# Fitting a nanobody to an acidic site on a KTSC domain protein

One glutamate stands out at this site on a KTSC domain-containing protein from Kroppenstedtia. It sits on a strand, where the CDR2 loop of a designed nanobody meets it with both side chains and backbone. All structures and binding outcomes here are computational estimates, and none has been measured.

Target sequence: MEDSRYDYDLEKVSYDDLKEILACGREIEFYYKGVRYSITHVASGFSLCRYHSPDPWNFPDDQELLKKARIDGKSLKKIWGEVTVEEIF

Starting nanobody: DVQLVESGGGLVQPGGSLRLSCAASGFTFSKSLMGWFRQAPGKEREFIGAITAVEGRTYYADSEQGRFTISRDNSKNTLYLQMNSLRPEDTAVYYCAKIKYLRRGRVDPSTVGYWGQGTLVTVSS

Predicted starting complex, target first:
């Protein structure tokens, strides 16, 4: 992917931006309802981690993560309007 | 309207300390990436450091030597810069900044969405 113009205003990261971020292989930290989450790269693909949880949820790629990940029983798409993005790597 | 108002600048002797404050209004401070820049006479505005919204993770310019500490109090909508062991070359106008994003190794004035008015720090005998 391009190395110059994919900088996001952290307060204006849409769900469509999240899809682009993950498709480009980047990692993200965010808060939802006071709980910290991260999406990171692991040997098996992508990992969704809740801070202080021993059980990360691994997915083979970004598309499967976006489809199947659940936070409080809701997809990332449904909750994304309520998150605070802390950092994009 | 976004407003960033710095205070705490002034005249200090070499080796002294100052704490700068930046009072923020007109936006949700607790969701914002914030930072400090400075501009010495005849020089371009330079990055000092930044602090993330929730975790308060700090990033400092490579040129910083551990003398400055950035902190924030989200309950008071206030950003701080603690400056210790001050030197005459620290003389500058210090700016509070609301930063749009961090790019690895590249935090410069173009990443800033809003600037404060600045507060002058003079380090002299």
């Amino acid at each position: 992917m391009e190395d110059s113009r994919y900088d996001y205003d952290l307060e204006k990261v849409s769900y469509d931006d999240l899809k682009e971020i993950l498709a480009c292989g980047r990692e993200i930290e965010f808060y939802y309802k006071g709980v910290r989450y991260s999406i990171t790269h692991v040997a098996s693909g992508f990992s969704l981690c809740r801070y202080h949880s021993p059980d990360p949820w691994n997915f083979p790629d970004d598309q499967e993560l976006l489809k199947k990940a659940r936070i409080d029983g809701k997809s990332l798409k449904k909750i994304w309007g309520e998150v605070t993005v802390e950092e994009i790597f | 309207d976004v407003q960033l108002v710095e205070s705490g600048g002034g005249l200090v002797q070499p080796g002294g300390s100052l704490r700068l404050s930046c009072a923020a209004s007109g936006f949700t401070f607790s969701k914002s990436l914030m930072g400090w820049f400075r501009q010495a006479p005849g020089k371009e505005r330079e990055f000092i450091g930044a602090i993330t919204a929730v975790e308060g993770r700090t990033y400092y310019a490579d040129s910083e030597q551990g003398r400055f500490t950035i902190s924030r109090d989200n309950s008071k909508n206030t950003l701080y810069l603690q400056m210790n062991s001050l030197r005459p070359e620290d003389t500058a106008v210090y700016y509070c900044a609301k930063i749009k994003y961090l790019r690895r190794g590249r935090v410069d004035p173009s990443t800033v969405g809003y600037w404060g008015q600045g507060t002058l720090v003079t380090v002299s005998s």

Numbering runs sequentially along each chain, without an antibody scheme, and that glutamate is the target's Glu86. The target's strands also present Glu29, Tyr31, Arg36, Thr84 and Glu87, mostly to CDR2. An acidic target loop, from Asp7 to Glu11, faces CDR1 and CDR3. Every mutation is in the nanobody, and each mutant is compared with the parent sequence, meaning the best design so far.

1. What does Gly56Leu do in CDR2? It is predicted to destabilize the complex. Gly56 only grazes the target's Glu86, and the mutant has no reliable modelled pose, so contacts explain little. The loop may depend on glycine's small size or backbone freedom.

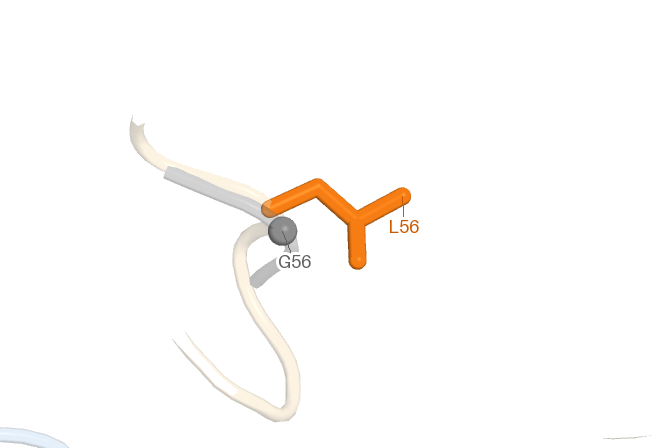
Gly56Leu, with the old residue in gray and the new one in orange; target residues, blue in these close-ups, are too distant to appear here. Each close-up shows one of several predicted models, with close polar atoms joined by dashes; the description keeps to bonds found in a majority of the models.

2. How does Lys100Asn fare in CDR3? The mutant is inferior by the score. Lys100 lies against the target's Asp9 and makes a backbone-to-backbone hydrogen bond with its Leu10, whereas the mutant cannot be placed with confidence. Asparagine has the same backbone groups, so the loss probably reflects lysine's reach or its positive charge beside an acidic loop.

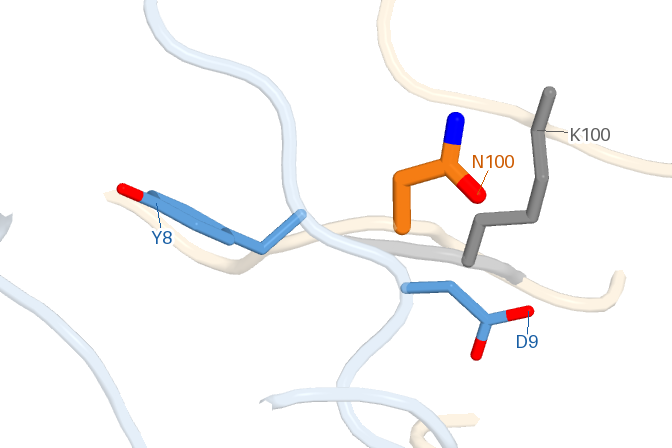
Lys100Asn beside the target's Tyr8 and Asp9.

3. Does Val54Lys, which adds a positive charge to CDR2, suit this acidic target? The predicted effect is negative. Val54 rests on the target's Tyr31 while its backbone hydrogen-bonds to Glu86, and no dependable pose emerges with lysine. A compact nonpolar group seems to suit this aromatic patch better than a long, charged one.

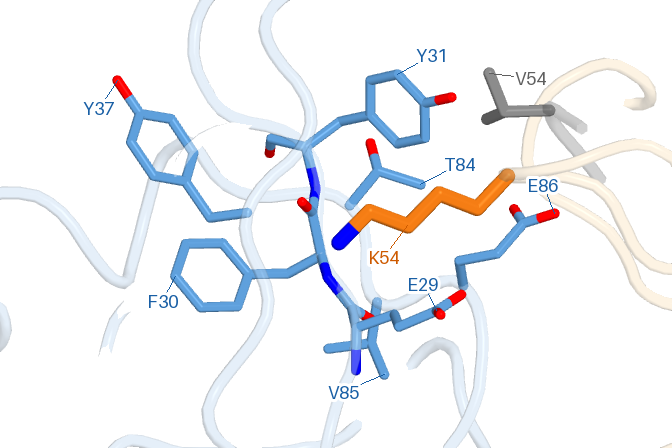
Val54Lys laid onto the parent's pose, among target residues including Glu29, Tyr31, Thr84 and Glu86.

4. What happens with Lys98Asn, at the start of CDR3? This mutation is predicted to destabilize the complex. Lys98 forms a salt bridge with the target's Glu11, a pairing that short, neutral asparagine cannot reproduce. That is the likely cost, although the mutant's own contacts are uncertain.

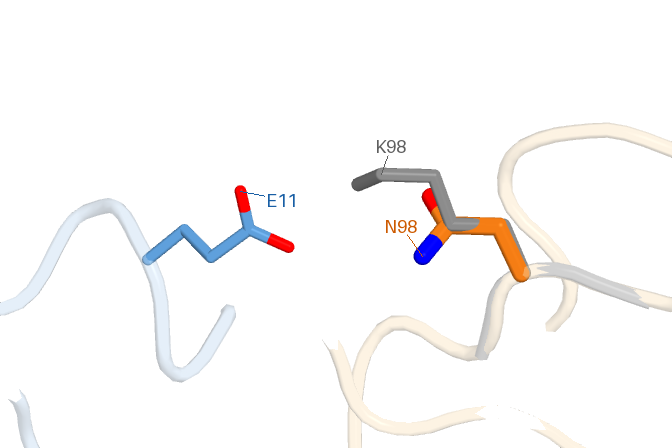
Lys98Asn laid onto the parent's pose, next to the target's Glu11.

5. Can the nonpolar side chain of Lys100Val stand in for lysine? By the score, the mutant is inferior. Its placement is too uncertain to show whether the contacts with the target's Asp9 and Leu10 survive. With both a polar and a nonpolar replacement falling short, length, charge or both appear to matter here.

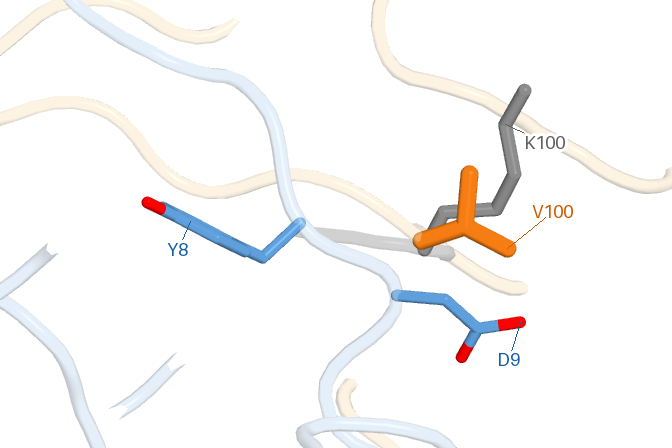
Lys100Val with the target's Tyr8 and Asp9.

6. What about Thr111Leu, farther along CDR3? It is predicted to stabilize the complex, and it joins the parent sequence. Thr111 has no consistent contact with the target, but leucine reaches the target's Asp7 and packs against it. Elsewhere, the nanobody's Tyr101 gains a hydrogen bond to the target's Arg26. The longer side chain plausibly extends the interface without giving up an existing contact: even a charged residue such as aspartate offers some surface to pack against.

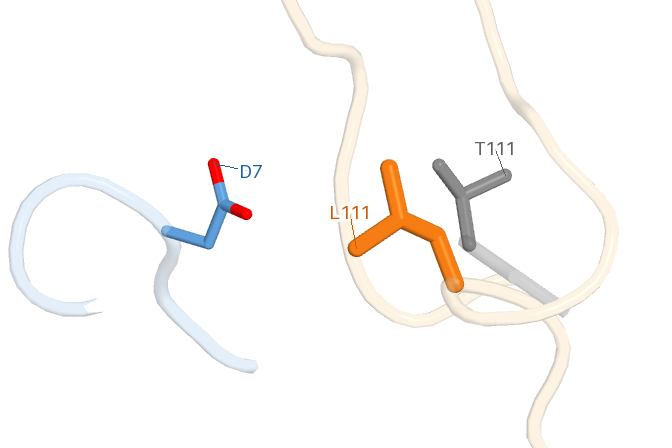
Thr111Leu alongside the target's Asp7.

7. How does the conservative swap Val54Leu compare with the new parent sequence? The predicted effect is strongly negative. Valine's fit against the target's Tyr31 and its backbone bond to Glu86 give way to an unreliable pose. Leucine is also nonpolar, but it is longer and branches farther from the backbone, which suggests that shape matters as well as hydrophobicity.

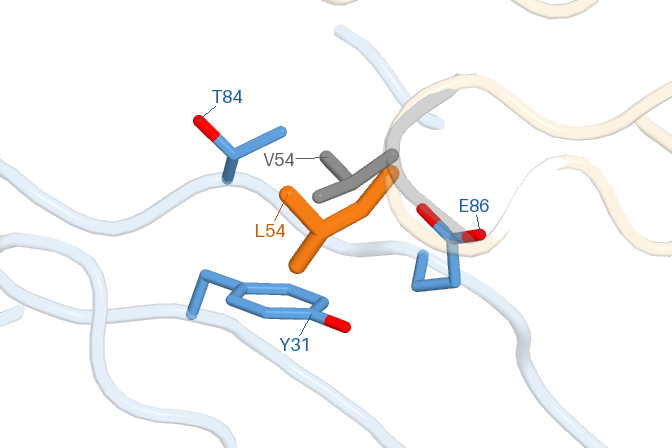
Val54Leu laid onto the parent's pose, with the target's Tyr31, Thr84 and Glu86.

8. What comes of removing a methyl group from CDR2 with Ala53Gly? The mutant is far inferior by the score. Ala53 makes only glancing contact with the target's Glu86, too little to explain why the mutant lacks a convincing pose. Glycine may loosen the backbone that positions the neighboring nanobody residues Thr52 and Val54.

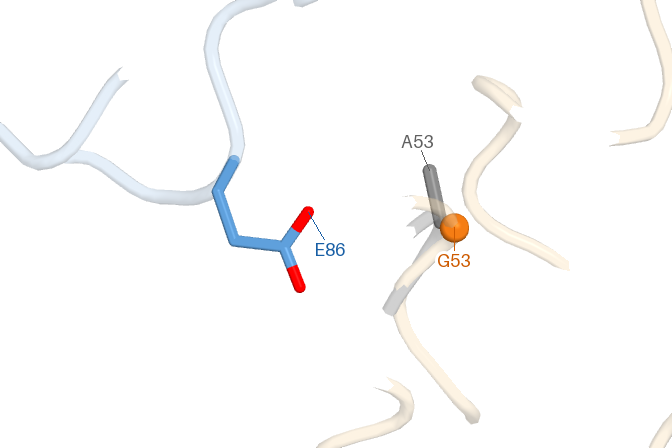
Ala53Gly laid onto the parent's pose, near the target's Glu86.

9. Does a more rigid residue, as in Thr52Pro, suit CDR2? This mutation is predicted to destabilize the complex severely. Thr52 both packs against the target's Glu86 and hydrogen-bonds to it, while the mutant yields no trustworthy arrangement. Proline has neither a hydroxyl nor a backbone NH to donate a hydrogen bond, and its ring may also distort the loop.

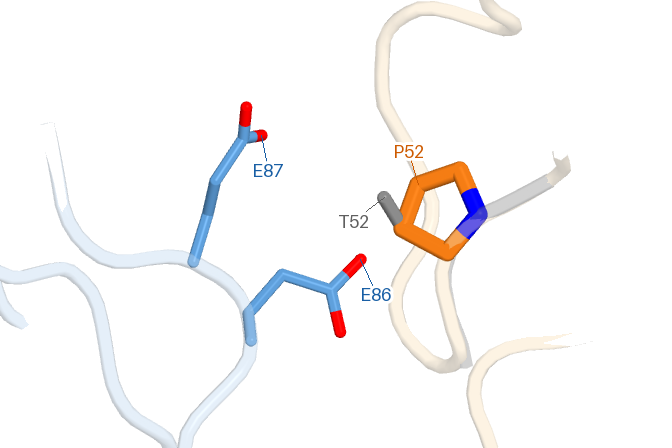
Thr52Pro laid onto the parent's pose, by the target's Glu86 and Glu87.

10. What if the same position stays polar, with Thr52His? The predicted effect is large and negative. Histidine can donate a hydrogen bond, but no reliable model shows it taking over threonine's hold on the target's Glu86. Its ring probably needs more room and puts the donor in a different place than a small hydroxyl does.

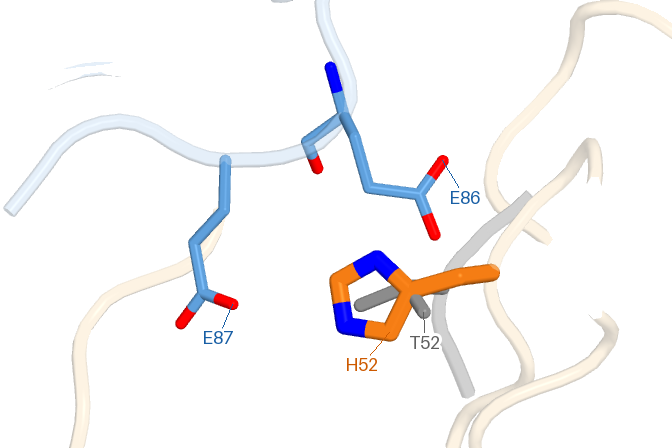
Thr52His beside the target's Glu86 and Glu87.

11. How does Ser32Arg play out in CDR1? By the score, it is far inferior to the parent sequence. Ser32 hydrogen-bonds to the target's Glu11. Arginine could in principle form a salt bridge there, yet the mutant has no well-defined pose. A gap that serine can span may be too tight for it, and the nanobody's Lys98 already supplies a charge partner.

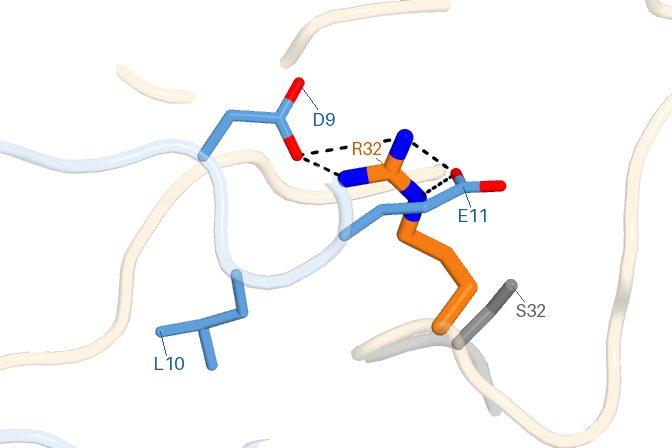
Ser32Arg with the target's Asp9, Leu10 and Glu11.

12. What does Glu55Ser, a smaller and uncharged residue in CDR2, bring? The predicted effect is positive, and the mutation is carried forward with Leu111. Glu55 lies against the target's Tyr31, Arg36 and Glu86, with a hydrogen bond to the tyrosine and a salt bridge to the arginine. Serine gives up those interactions, keeps the backbone bond to Glu86 and adds a side-chain hydrogen bond to it. The nanobody's Arg104 also picks up contact with the target's Asp3. Replacing a negative charge beside Glu86 with a hydrogen bond donor is apparently worth more than the lost salt bridge.

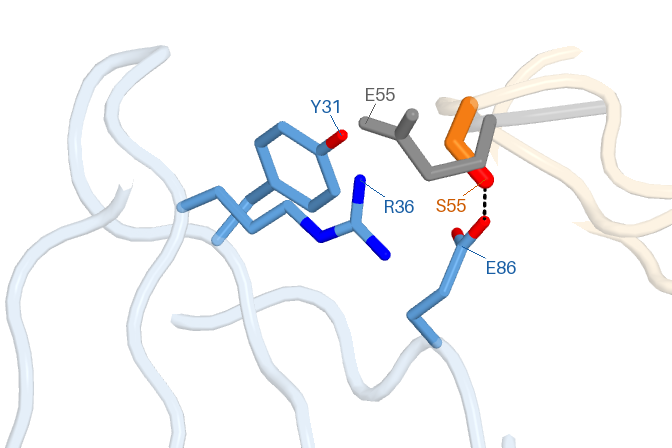
Glu55Ser among the target's Tyr31, Arg36 and Glu86.

13. Is there a place next door for an aromatic ring, through Val54His? The mutation is predicted to destabilize the complex greatly. In the current parent sequence, Val54 touches the target's Thr84 as well as Tyr31 and retains its backbone bond to Glu86. Histidine can stack with tyrosine, but this mutant cannot be positioned reliably, perhaps because the ring is too broad and polar for the space.

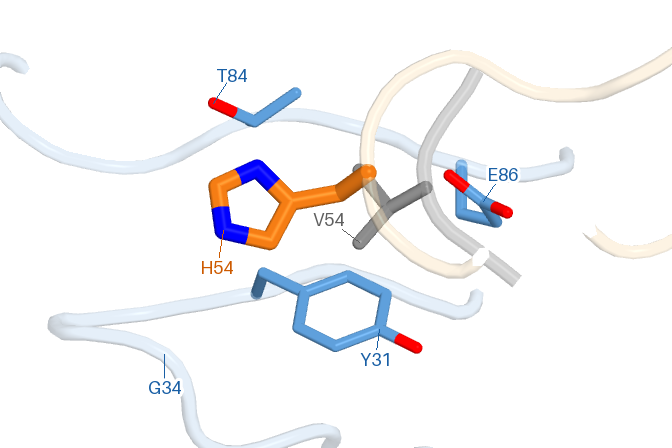
Val54His with the target's Tyr31, Gly34, Thr84 and Glu86.

14. And Val54Asn, which stays closer to valine's size? It is far inferior by the score. Asparagine brings a polar amide to where valine's methyl groups meet the target's Tyr31 and Thr84, and the resulting pose is uncertain. Taken with lysine, leucine and histidine, this points to a need for a small nonpolar side chain that branches next to the backbone.

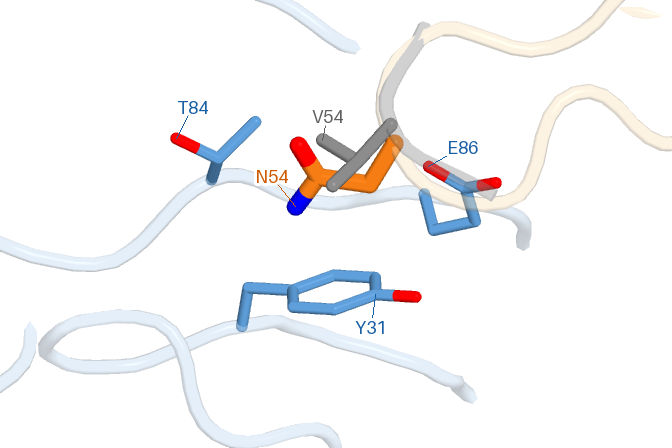
Val54Asn laid onto the parent's pose, near the target's Tyr31, Thr84 and Glu86.

15. What follows when Tyr101Thr takes an aromatic ring out of CDR3? The mutant is superior by the score and becomes the parent sequence, keeping Leu111 and Ser55. Threonine preserves tyrosine's packing against the target's Asp7, Tyr8 and Leu10, but loses the hydrogen bond to Arg26. Nearby, the nanobody's Leu102 now meets the target's Glu87, and the nanobody's Arg104 trades its packing and salt bridge with the target's Asp3 for a salt bridge with Glu2. The benefit may come from letting the rest of CDR3 settle differently.

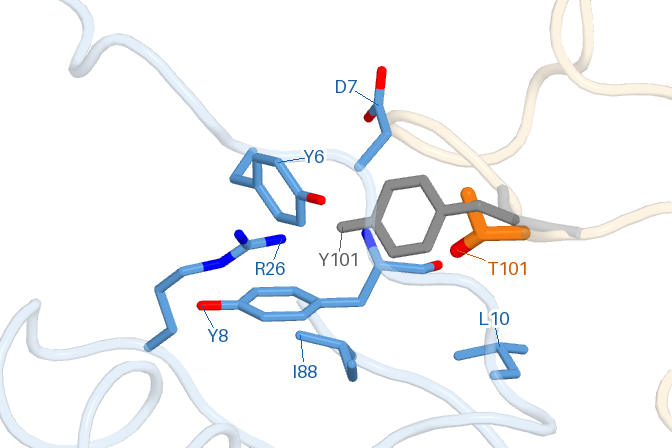
Tyr101Thr among target residues including Asp7, Tyr8, Leu10 and Arg26.

16. How does a larger nonpolar surface in CDR2, from Ser55Ile, affect the design? The predicted effect is strongly negative. In this parent sequence, Ser55 touches the target's Tyr31 in addition to bonding with Glu86. Isoleucine packs more widely, against the target's Glu29, Tyr31, Arg36 and Glu86, and keeps the backbone bond. However, the side-chain hydrogen bond disappears, as does the salt bridge from the nanobody's Arg104 to the target's Glu2. Covering charged groups with hydrocarbon probably costs more than the extra packing returns.

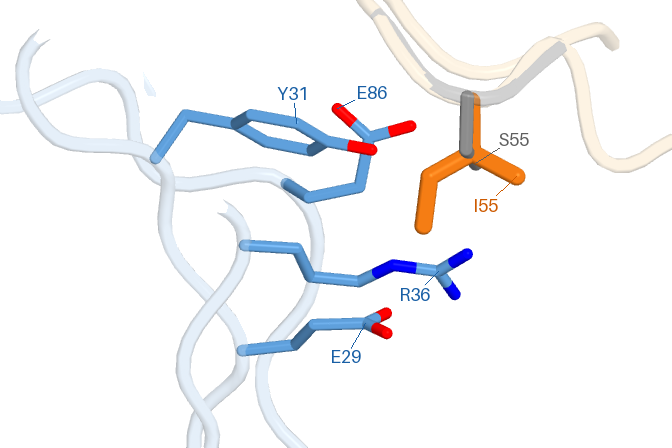
Ser55Ile with the target's Glu29, Tyr31, Arg36 and Glu86.

17. What is the effect of Thr52Ser, which keeps the hydroxyl and drops a methyl group? It is predicted to destabilize the complex substantially. Serine still hydrogen-bonds to the target's Glu86 but no longer packs against it, and the nanobody's Leu102 loses contact with the target's Glu87. Threonine's methyl group likely fills space and steadies the hydroxyl, a combination that proline and histidine also lack.

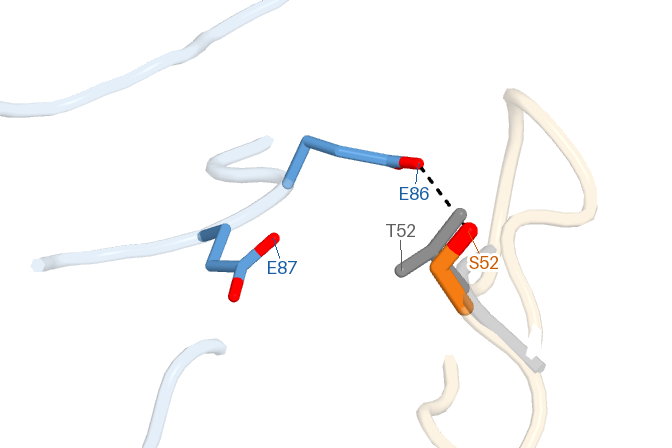
Thr52Ser next to the target's Glu86 and Glu87.

18. Does CDR1 accommodate Ser32His? This mutant is inferior by the score, and by a wide margin. Where serine makes a hydrogen bond to the target's Glu11, histidine gives no dependable pose to inspect. Both histidine and arginine can donate hydrogen bonds, so bulk is the more likely problem they share.

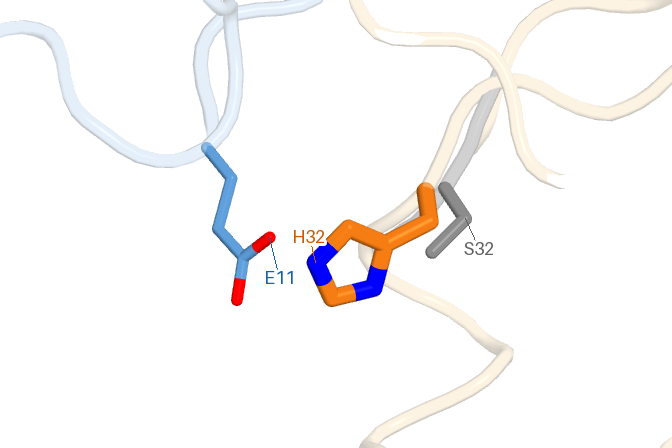
Ser32His beside the target's Glu11.

19. What does adding a methyl group through Ser55Thr do? The predicted effect is large and negative. Threonine keeps serine's backbone and side-chain hydrogen bonds to the target's Glu86 and its contact with Tyr31, and adds packing against Arg36 and Glu86. Meanwhile, the nanobody's Arg104 loses its salt bridge to the target's Glu2. The local contacts do not readily explain so large a drop. Glutamate, isoleucine and threonine all lie against the target's Arg36 while serine does not, so crowding is one possibility.

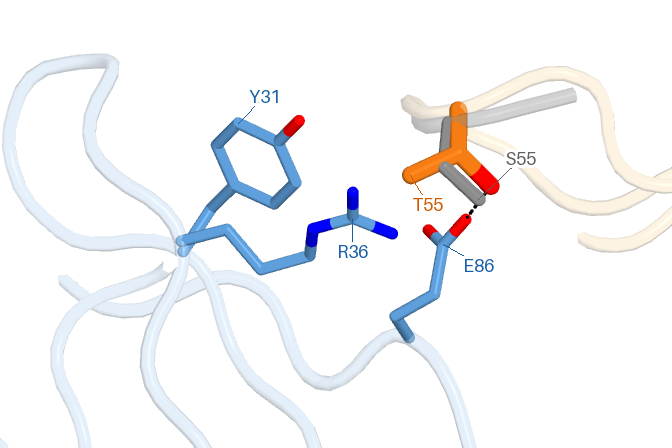
Ser55Thr among the target's Tyr31, Arg36 and Glu86.

The best design combines Glu55Ser, Tyr101Thr and Thr111Leu. It is far superior to the starting nanobody by the score, and its interface is predicted with confidence.

Final nanobody: DVQLVESGGGLVQPGGSLRLSCAASGFTFSKSLMGWFRQAPGKEREFIGAITAVSGRTYYADSEQGRFTISRDNSKNTLYLQMNSLRPEDTAVYYCAKIKTLRRGRVDPSLVGYWGQGTLVTVSS

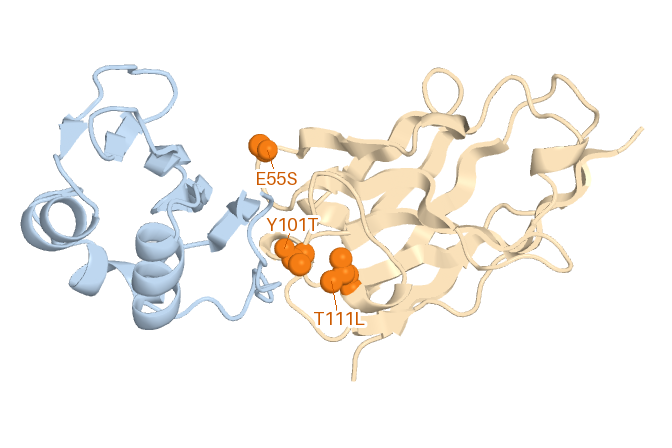
The whole final complex, with the target in pale blue, the nanobody in pale orange and the side chains from Glu55Ser, Tyr101Thr and Thr111Leu as orange spheres.

So what does this target want from a binder? Along its strands, the predictions favor small, closely fitted side chains in CDR2. Thr52 offers the target's Glu86 both a hydroxyl and packing, Ser55 bonds to the same glutamate with little bulk, and Val54 sets a compact nonpolar group against the target's Tyr31 and Thr84. The nanobody's Ala53 and Gly56 seem to support the loop's shape despite scant contact. Its Arg57 pairs with the target's Glu29 and Glu87, and its Tyr59 hydrogen-bonds to Glu87, though no mutant tests either position.

Along the target's acidic loop residues, the predictions favor positive charges that can reach, mixed with modest packing groups. The nanobody's small Ser32 and charged Lys98 share the target's Glu11, while its long Lys100 lies along Asp9 and bonds to the backbone of Leu10. Its Thr101 and Leu111 pack around the target's Asp7, and its Arg103 and Arg104 form salt bridges with Asp7 and Glu2, respectively.

The predictions argue against extra bulk at nanobody positions 32, 54, 55 and 56, against trimming Ala53 or replacing Thr52, and against swapping Lys98 or Lys100 for short neutral residues. Even on this acidic surface, they favor added positive charge or wider packing only where the side chain appears to fit.